Interviewer: The target is a RimJ/RimL family protein N-acetyltransferase from Paenibacillus.

Target sequence: MPRLYGNRIMLREYQTEDYACMREWVNEPEIVDCLSDVFLYPQTAHDTRKFLDAVIERENEDHRGFVIADLETSVYMGQIDLFSFDWRSRVAEMGMVIGNPALHGLGFGSEAIRLLQQFAFNQLNLNRLELKVHADNAKAIRCYINCGFQEEGRLRDRHFANGKYNDLILMSILKREYDAREGSSV

Starting minibinder: SRVERFRAEMDEILDAARRDPSQENRAAQFSDILRYLLEIEKLDLSDDEREELREIALEAMDALRAIA

Computed backbone of the complex, before any changes:
């Protein structure tokens, strides 16, 4: 899978050296509380190593991921993934984490999403890209809207975290909507 | 002060990158800035001091990009 180059970041393959940067956030509540139940328990060094080895070896056909890295230095800043592929319907789900809260709100996530959309629609020939986001995550929702995603539904009490239920917002973008935003390709 | 010492630390990171602008060294310096940013979030600081330290670190991160 080719690397994808933006203005300030690139999307690249996972590397063994990413381990140290990943360890910095996998147990940080501010980052992980909105993420999957994998982070419900403290992540051990073994858990992080096992995940990294699995994605480097591409053990799961239903999951393909990129590291969000600084364009100039290649340093890990986060990750953005595609999963739950349905190739007949040409659909996938995406997820993203930027592992340092100080980097949130600076446009890195939007840049990563636009690069992923380019890959998903123009290389994988997907027709639909979808995601789920916590309803109270206004910053992420605004980011996805700015990248052309549209809200399709609200999944009530879909995720339990920190002693309470949270709604998940289902959002999506279609290839024809992506094409219209990028201007027509010839 | 803590702010002055932190600014000096960021200046040293940039000076180190200017002395050796190899990708390996720039990556090490960039990683150090990211670690400082995480530490700032954990320290028991006033909101004003935290924001000031954060801005200094982000400025250093942007300046490091220009050293390529």

All structures and outcomes here are computed, not measured.

In the binder, Ala27 grazes target Thr73 and Val75, and Arg54 hydrogen-bonds to the backbone of target Ala102. Is Ala27Phe + Arg54Tyr predicted to bind more tightly?

Designer: No, far more weakly, and no reliable pose emerges. Either aromatic ring might crowd the interface.

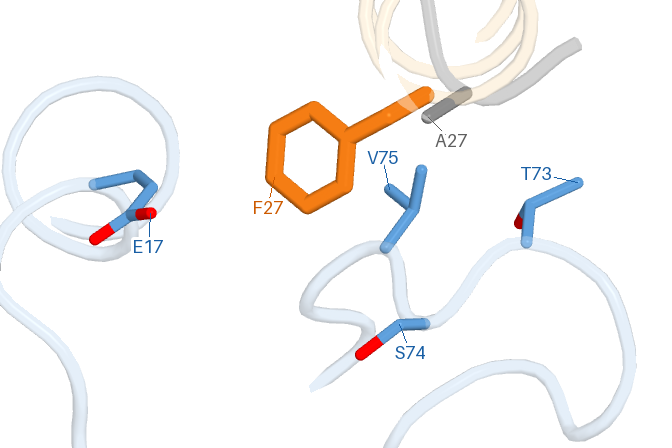
Ala27Phe near target Thr73 and Val75, with the old side chain gray, the new one orange and target residues blue. The close-ups each come from a single predicted structure, whose polar contacts are dashed; only those that persist from model to model count as bonds in the text.

Interviewer: How does Glu52Arg + Leu64Val fare in the predictions? Both sites are on helix 3, without steady target contact.

Designer: About equally. Neither new side chain engages the target, which probably explains it.

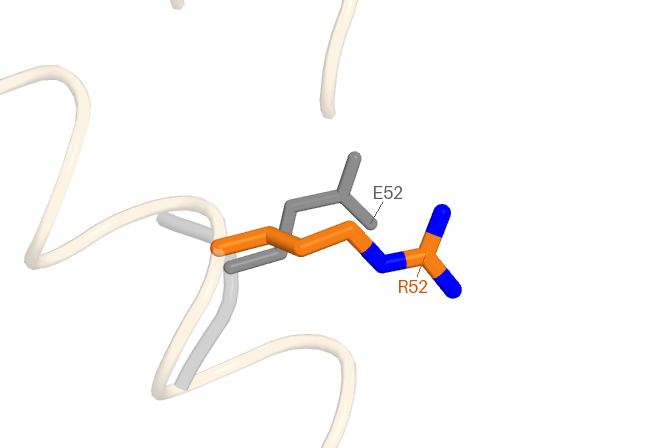
Glu52Arg, with no target residue close enough to draw.

Interviewer: Binder Glu41 sits near the like-charged target Glu30, while Lys42 forms a salt bridge with target Glu28. Would you keep Glu41Gln + Lys42Gln?

Designer: Predicted binding doesn't shift, so the starting design stays. The glutamines only brush target Ala102 and Glu28. Losing a repulsion may offset losing an attraction.

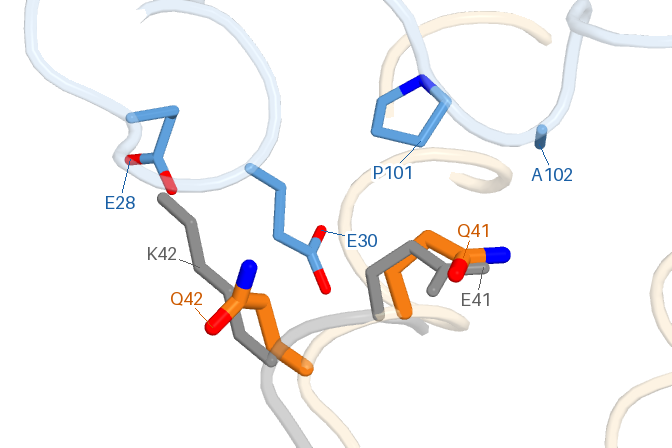
Glu41Gln + Lys42Gln near target Glu28, Glu30 and Ala102.

Interviewer: On helix 2, Phe30 rests against target Asp70, Thr73 and Val75, and Leu37 against target Ala102. Which way does Phe30Asn + Leu37Ile push predicted binding?

Designer: Downward, with no convincing pose. Polar asparagine may replace the ring poorly, or isoleucine's branching may fit badly.

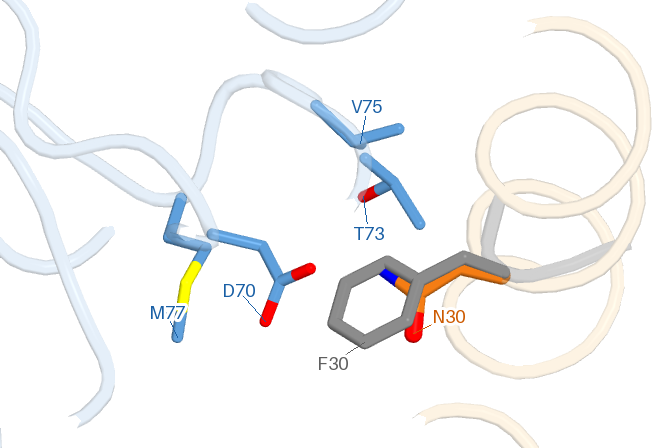
Phe30Asn, laid onto the earlier pose, near target Asp70, Thr73 and Val75.

Interviewer: How does Lys42Tyr + Arg65Gly alter modelled recognition? Binder Lys42 pairs with target Glu28; Arg65 pairs with target Asp70 and lies against target Arg8.

Designer: Recognition worsens. The tyrosine packs and hydrogen-bonds with target Glu28, while the glycine just skims target Glu72. Losing both salt bridges is a plausible cause.

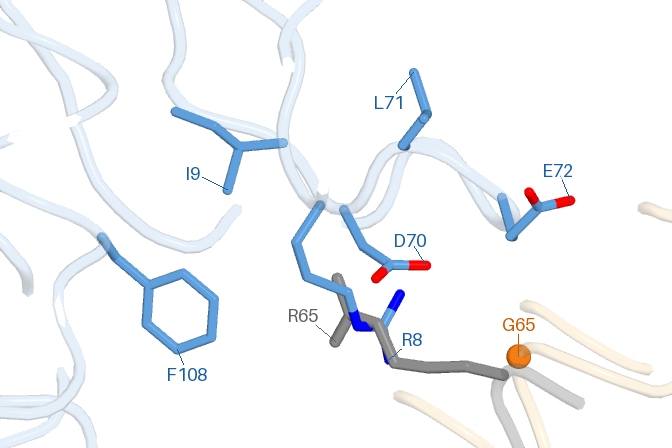
Arg65Gly near target Arg8, Asp70 and Glu72.

Interviewer: Arg54Trp + Arg65Tyr replaces the binder arginines holding target Ala102 and Asp70. Is tighter binding expected?

Designer: No, much weaker, and the model finds no dependable pose. Rigid rings probably cannot reproduce those flexible polar contacts, though either mutation could be responsible.

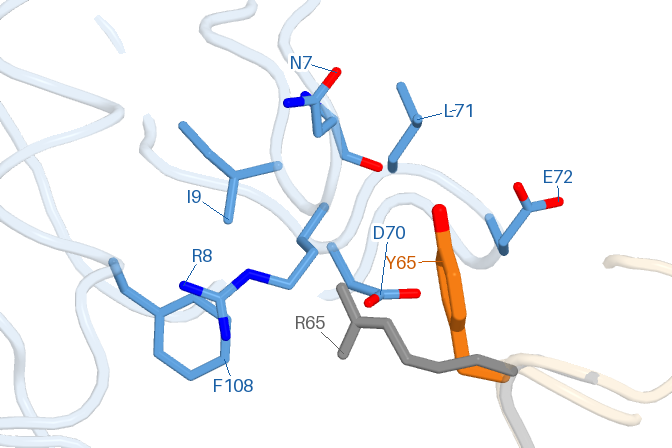
Arg65Tyr, laid onto the earlier pose, near target Arg8, Asp70 and Glu72.

Interviewer: Leu58, on helix 3, leans on target Leu106. How does Leu58Phe fare in the model?

Designer: About equally, so it isn't adopted. The ring keeps that contact. Binder Gln23 gains a hydrogen bond to target Thr73's backbone, while binder Met61 leaves target Leu103. Either hydrophobic residue seems to suit position 58.

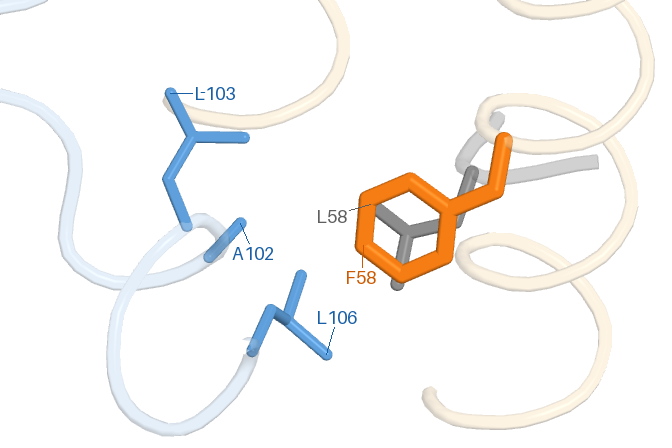
Leu58Phe near target Ala102, Leu103 and Leu106.

Interviewer: Binder Ser31 hardly reaches target Val75. Would you keep Ser31Arg + Leu58Phe, with the same swap beside target Leu106?

Designer: Keep it; predicted binding improves, making it the running best. Arg31 lies against target Cys21 and Val75. Since Leu58Phe alone changes little, the arginine likely makes the difference, its long chain reaching surface that serine cannot.

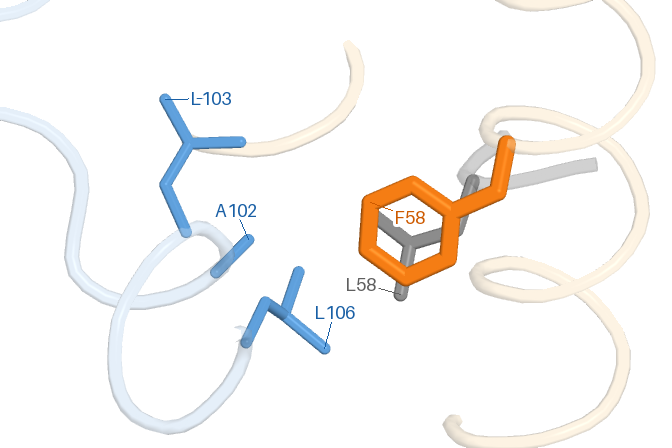
Leu58Phe near target Ala102, Leu103 and Leu106.

Interviewer: Where does Phe30Lys + Arg54Trp send predicted binding? The old residues meet target Asp70, Thr73 and Val75, and target Ala102, respectively.

Designer: Sharply downward, with no trustworthy pose. A charge may suit the ring's site poorly, but tryptophan at 54 could also be the cause.

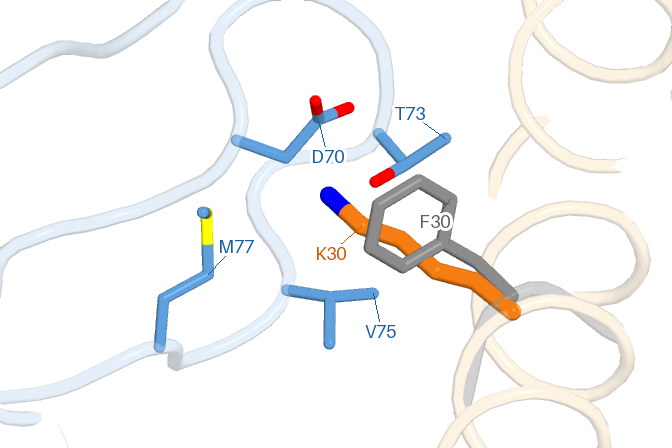
Phe30Lys, laid onto the earlier pose, near target Asp70, Thr73 and Val75.

Interviewer: Phe30Ala + Phe58Ser removes the binder's rings from target Val75's patch and target Leu106. How does modelled recognition change?

Designer: It worsens. Ala30 still touches target Thr73 and Val75 but misses Asp70, and Ser58 has no stable contact. Smaller side chains presumably bury less surface.

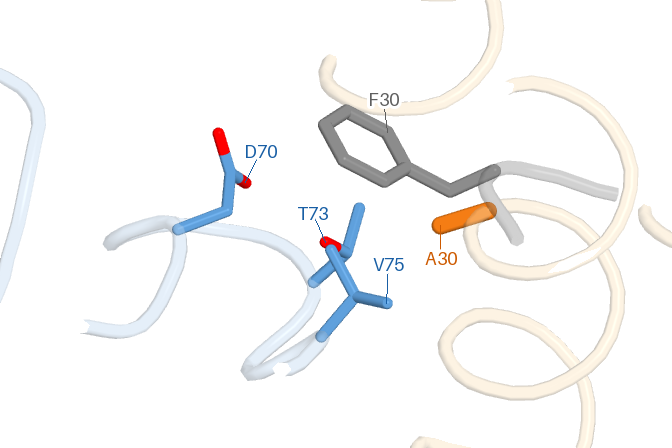
Phe30Ala near target Asp70, Thr73 and Val75.

Interviewer: Leu38, on helix 2, now only skims target Glu24, Asn100 and Pro101. Is Leu38Ala predicted to bind more tightly than the running best?

Designer: Yes, and it is carried forward. Alanine just brushes target Asn100, and binder Phe58 gains contact with target Leu103. Trimming a loosely used side chain beside polar groups may let the binder settle better.

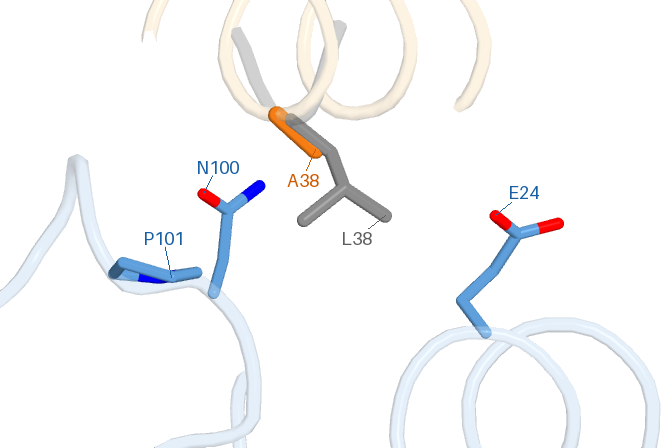
Leu38Ala near target Glu24, Asn100 and Pro101.

Interviewer: How does Ala27Pro + Phe30Leu compare computationally? Both old residues face target Thr73 and Val75, and Phe30 also meets target Asp70.

Designer: It fares far worse. Those contacts persist, though binder Gln23 loses its hydrogen bond to target Thr73. Proline may distort helix 2, or leucine may fill the site less well.

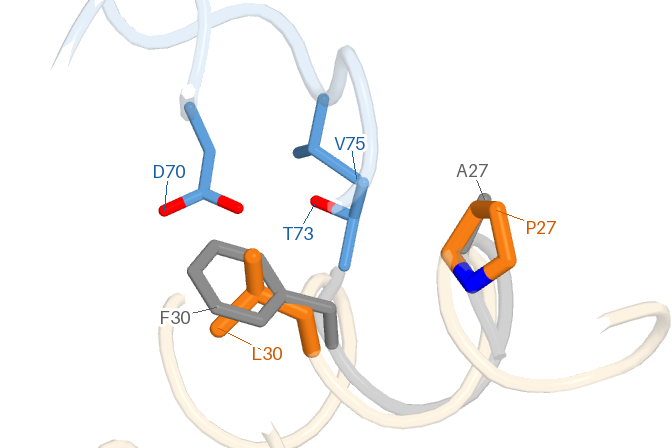
Ala27Pro + Phe30Leu near target Asp70, Thr73 and Val75.

Interviewer: Would you keep Phe30Tyr + Leu37Val, at the binder's contacts with target Val75's patch and Ala102?

Designer: Drop it; predicted binding suffers badly, leaving no credible pose. The added hydroxyl may not fit, or valine, branched near the backbone like the earlier isoleucine, may suit position 37 poorly.

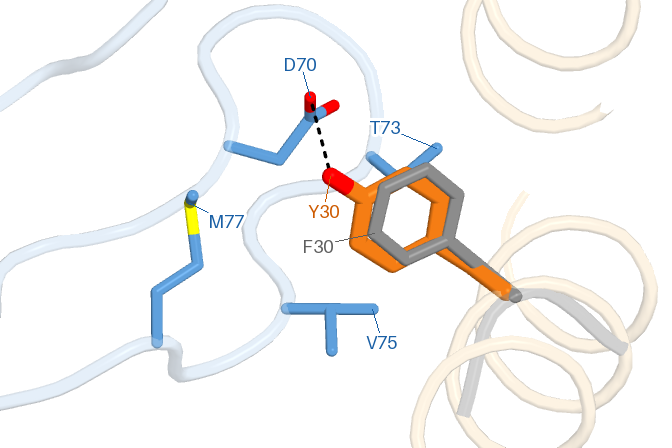
Phe30Tyr, laid onto the earlier pose, near target Asp70, Thr73 and Val75.

Interviewer: Neither Ser46, in a binder loop, nor Leu64 steadily touches the target. Which way does Ser46Pro + Leu64Val move predicted binding?

Designer: Upward, giving a new running best. Val64 grazes target Thr73, Pro46 stays clear, and binder Phe58 leaves target Leu103. The contacts explain little. Proline might stiffen the loop, but it is never tried alone.

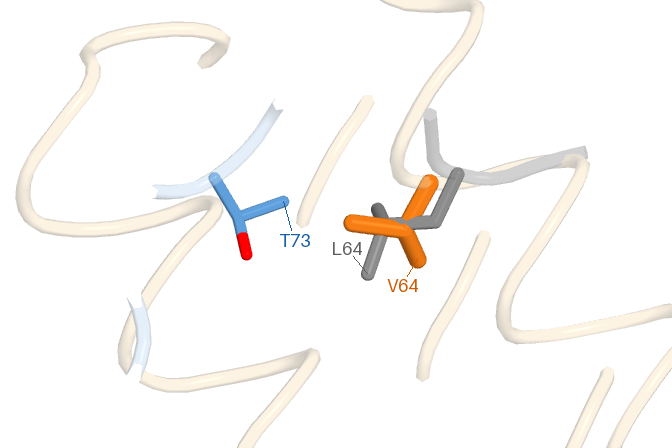
Leu64Val near target Thr73.

Interviewer: Binder Glu41 now lies against target Pro101 and Ala102, and Phe58 against target Leu106. What does Glu41Asp + Phe58Arg do to modelled recognition?

Designer: It worsens greatly. Asp41 keeps only target Pro101, while Arg58 abandons target Leu106 and hydrogen-bonds to Ala102's backbone, as binder Arg54 loses that bond. Reduced packing at either site could explain it.

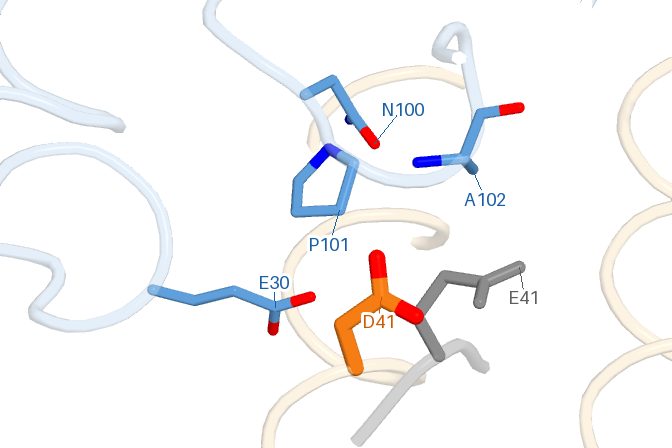
Glu41Asp near target Glu30, Pro101 and Ala102.

Interviewer: Binder Tyr36 and Ala57 have no lasting target contacts. Is Tyr36Lys + Ala57Gly expected to bind more tightly?

Designer: Yes, and it becomes the running best. Neither new residue engages the target, and binder Arg54 loses its hydrogen bond to target Ala102, so the contacts don't account for the gain.

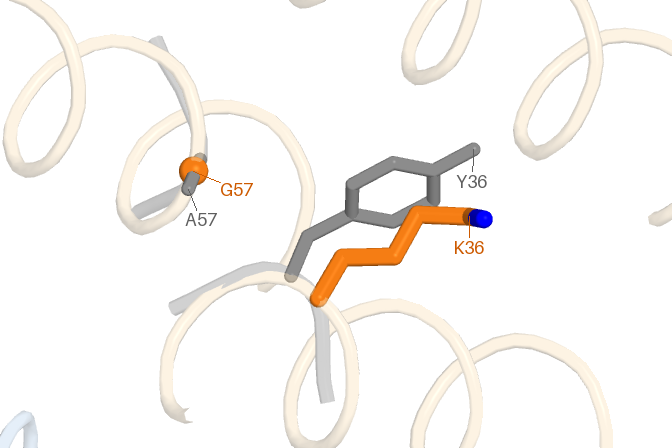
Tyr36Lys + Ala57Gly, with no target residue close enough to draw.

Interviewer: How does Glu41Arg fare in the predictions? The glutamate rests on target Pro101 and Ala102.

Designer: Worse, so it is dropped. Arg41 forms a salt bridge with target Glu30 and keeps Pro101, but loses Ala102. With glutamine tolerated in one pair and aspartate faring badly in another, length may matter more here than charge.

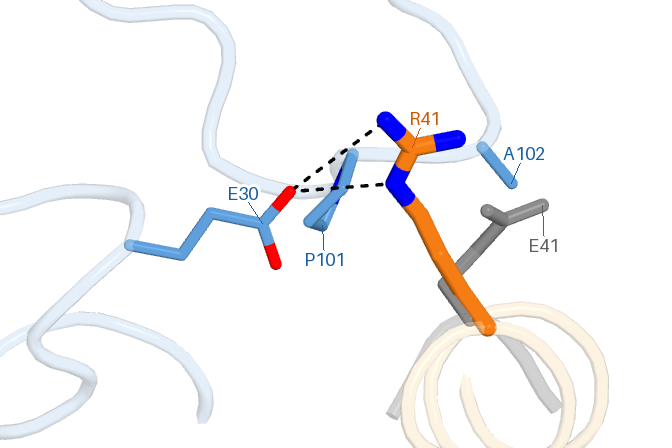
Glu41Arg near target Glu30, Pro101 and Ala102.

Interviewer: Which design is best overall?

Designer: The one carrying Ser31Arg + Tyr36Lys + Leu38Ala + Ser46Pro + Ala57Gly + Leu58Phe + Leu64Val. It is predicted to bind far better than the start, with a confidently modelled interface.

Its sequence: SRVERFRAEMDEILDAARRDPSQENRAAQFRDILRKLAEIEKLDLPDDEREELREIGFEAMDAVRAIA

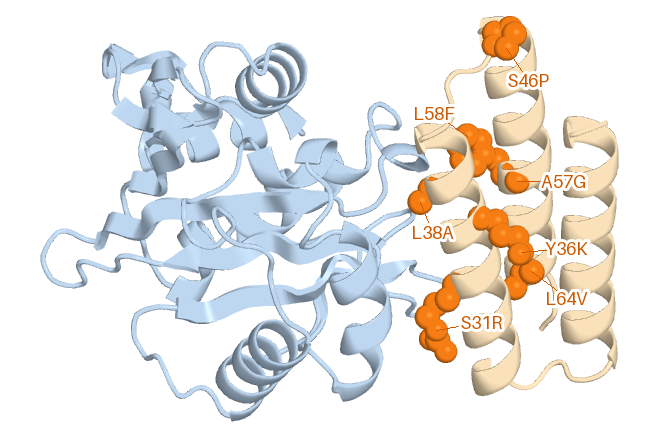
The final complex, with the target pale blue, the binder pale orange and side chains that differ from the start as orange spheres.

Interviewer: What does this target want from a binder?

Designer: The predictions favor phenylalanine at binder position 30, against target Asp70, Thr73 and Val75, beside a long arginine at 31 reaching target Cys21. Along the target's Asn100 to Leu106 stretch, they favor leucines at 34 and 37, a small residue at 38, a medium-length side chain at 41 and a large hydrophobic one at 58. Binder Lys42 and Arg65 supply salt bridges to target Glu28 and Asp70, while binder Gln23 bonds to target Thr73's backbone and Arg35 rests on target Glu24.

They argue against replacing Phe30 or Leu37, putting rings at 54, proline or phenylalanine at 27, or polar residues at 58, although all those warnings come from paired mutations. Arginine at 41 is disfavored on its own, showing that an extra salt bridge need not improve predicted binding.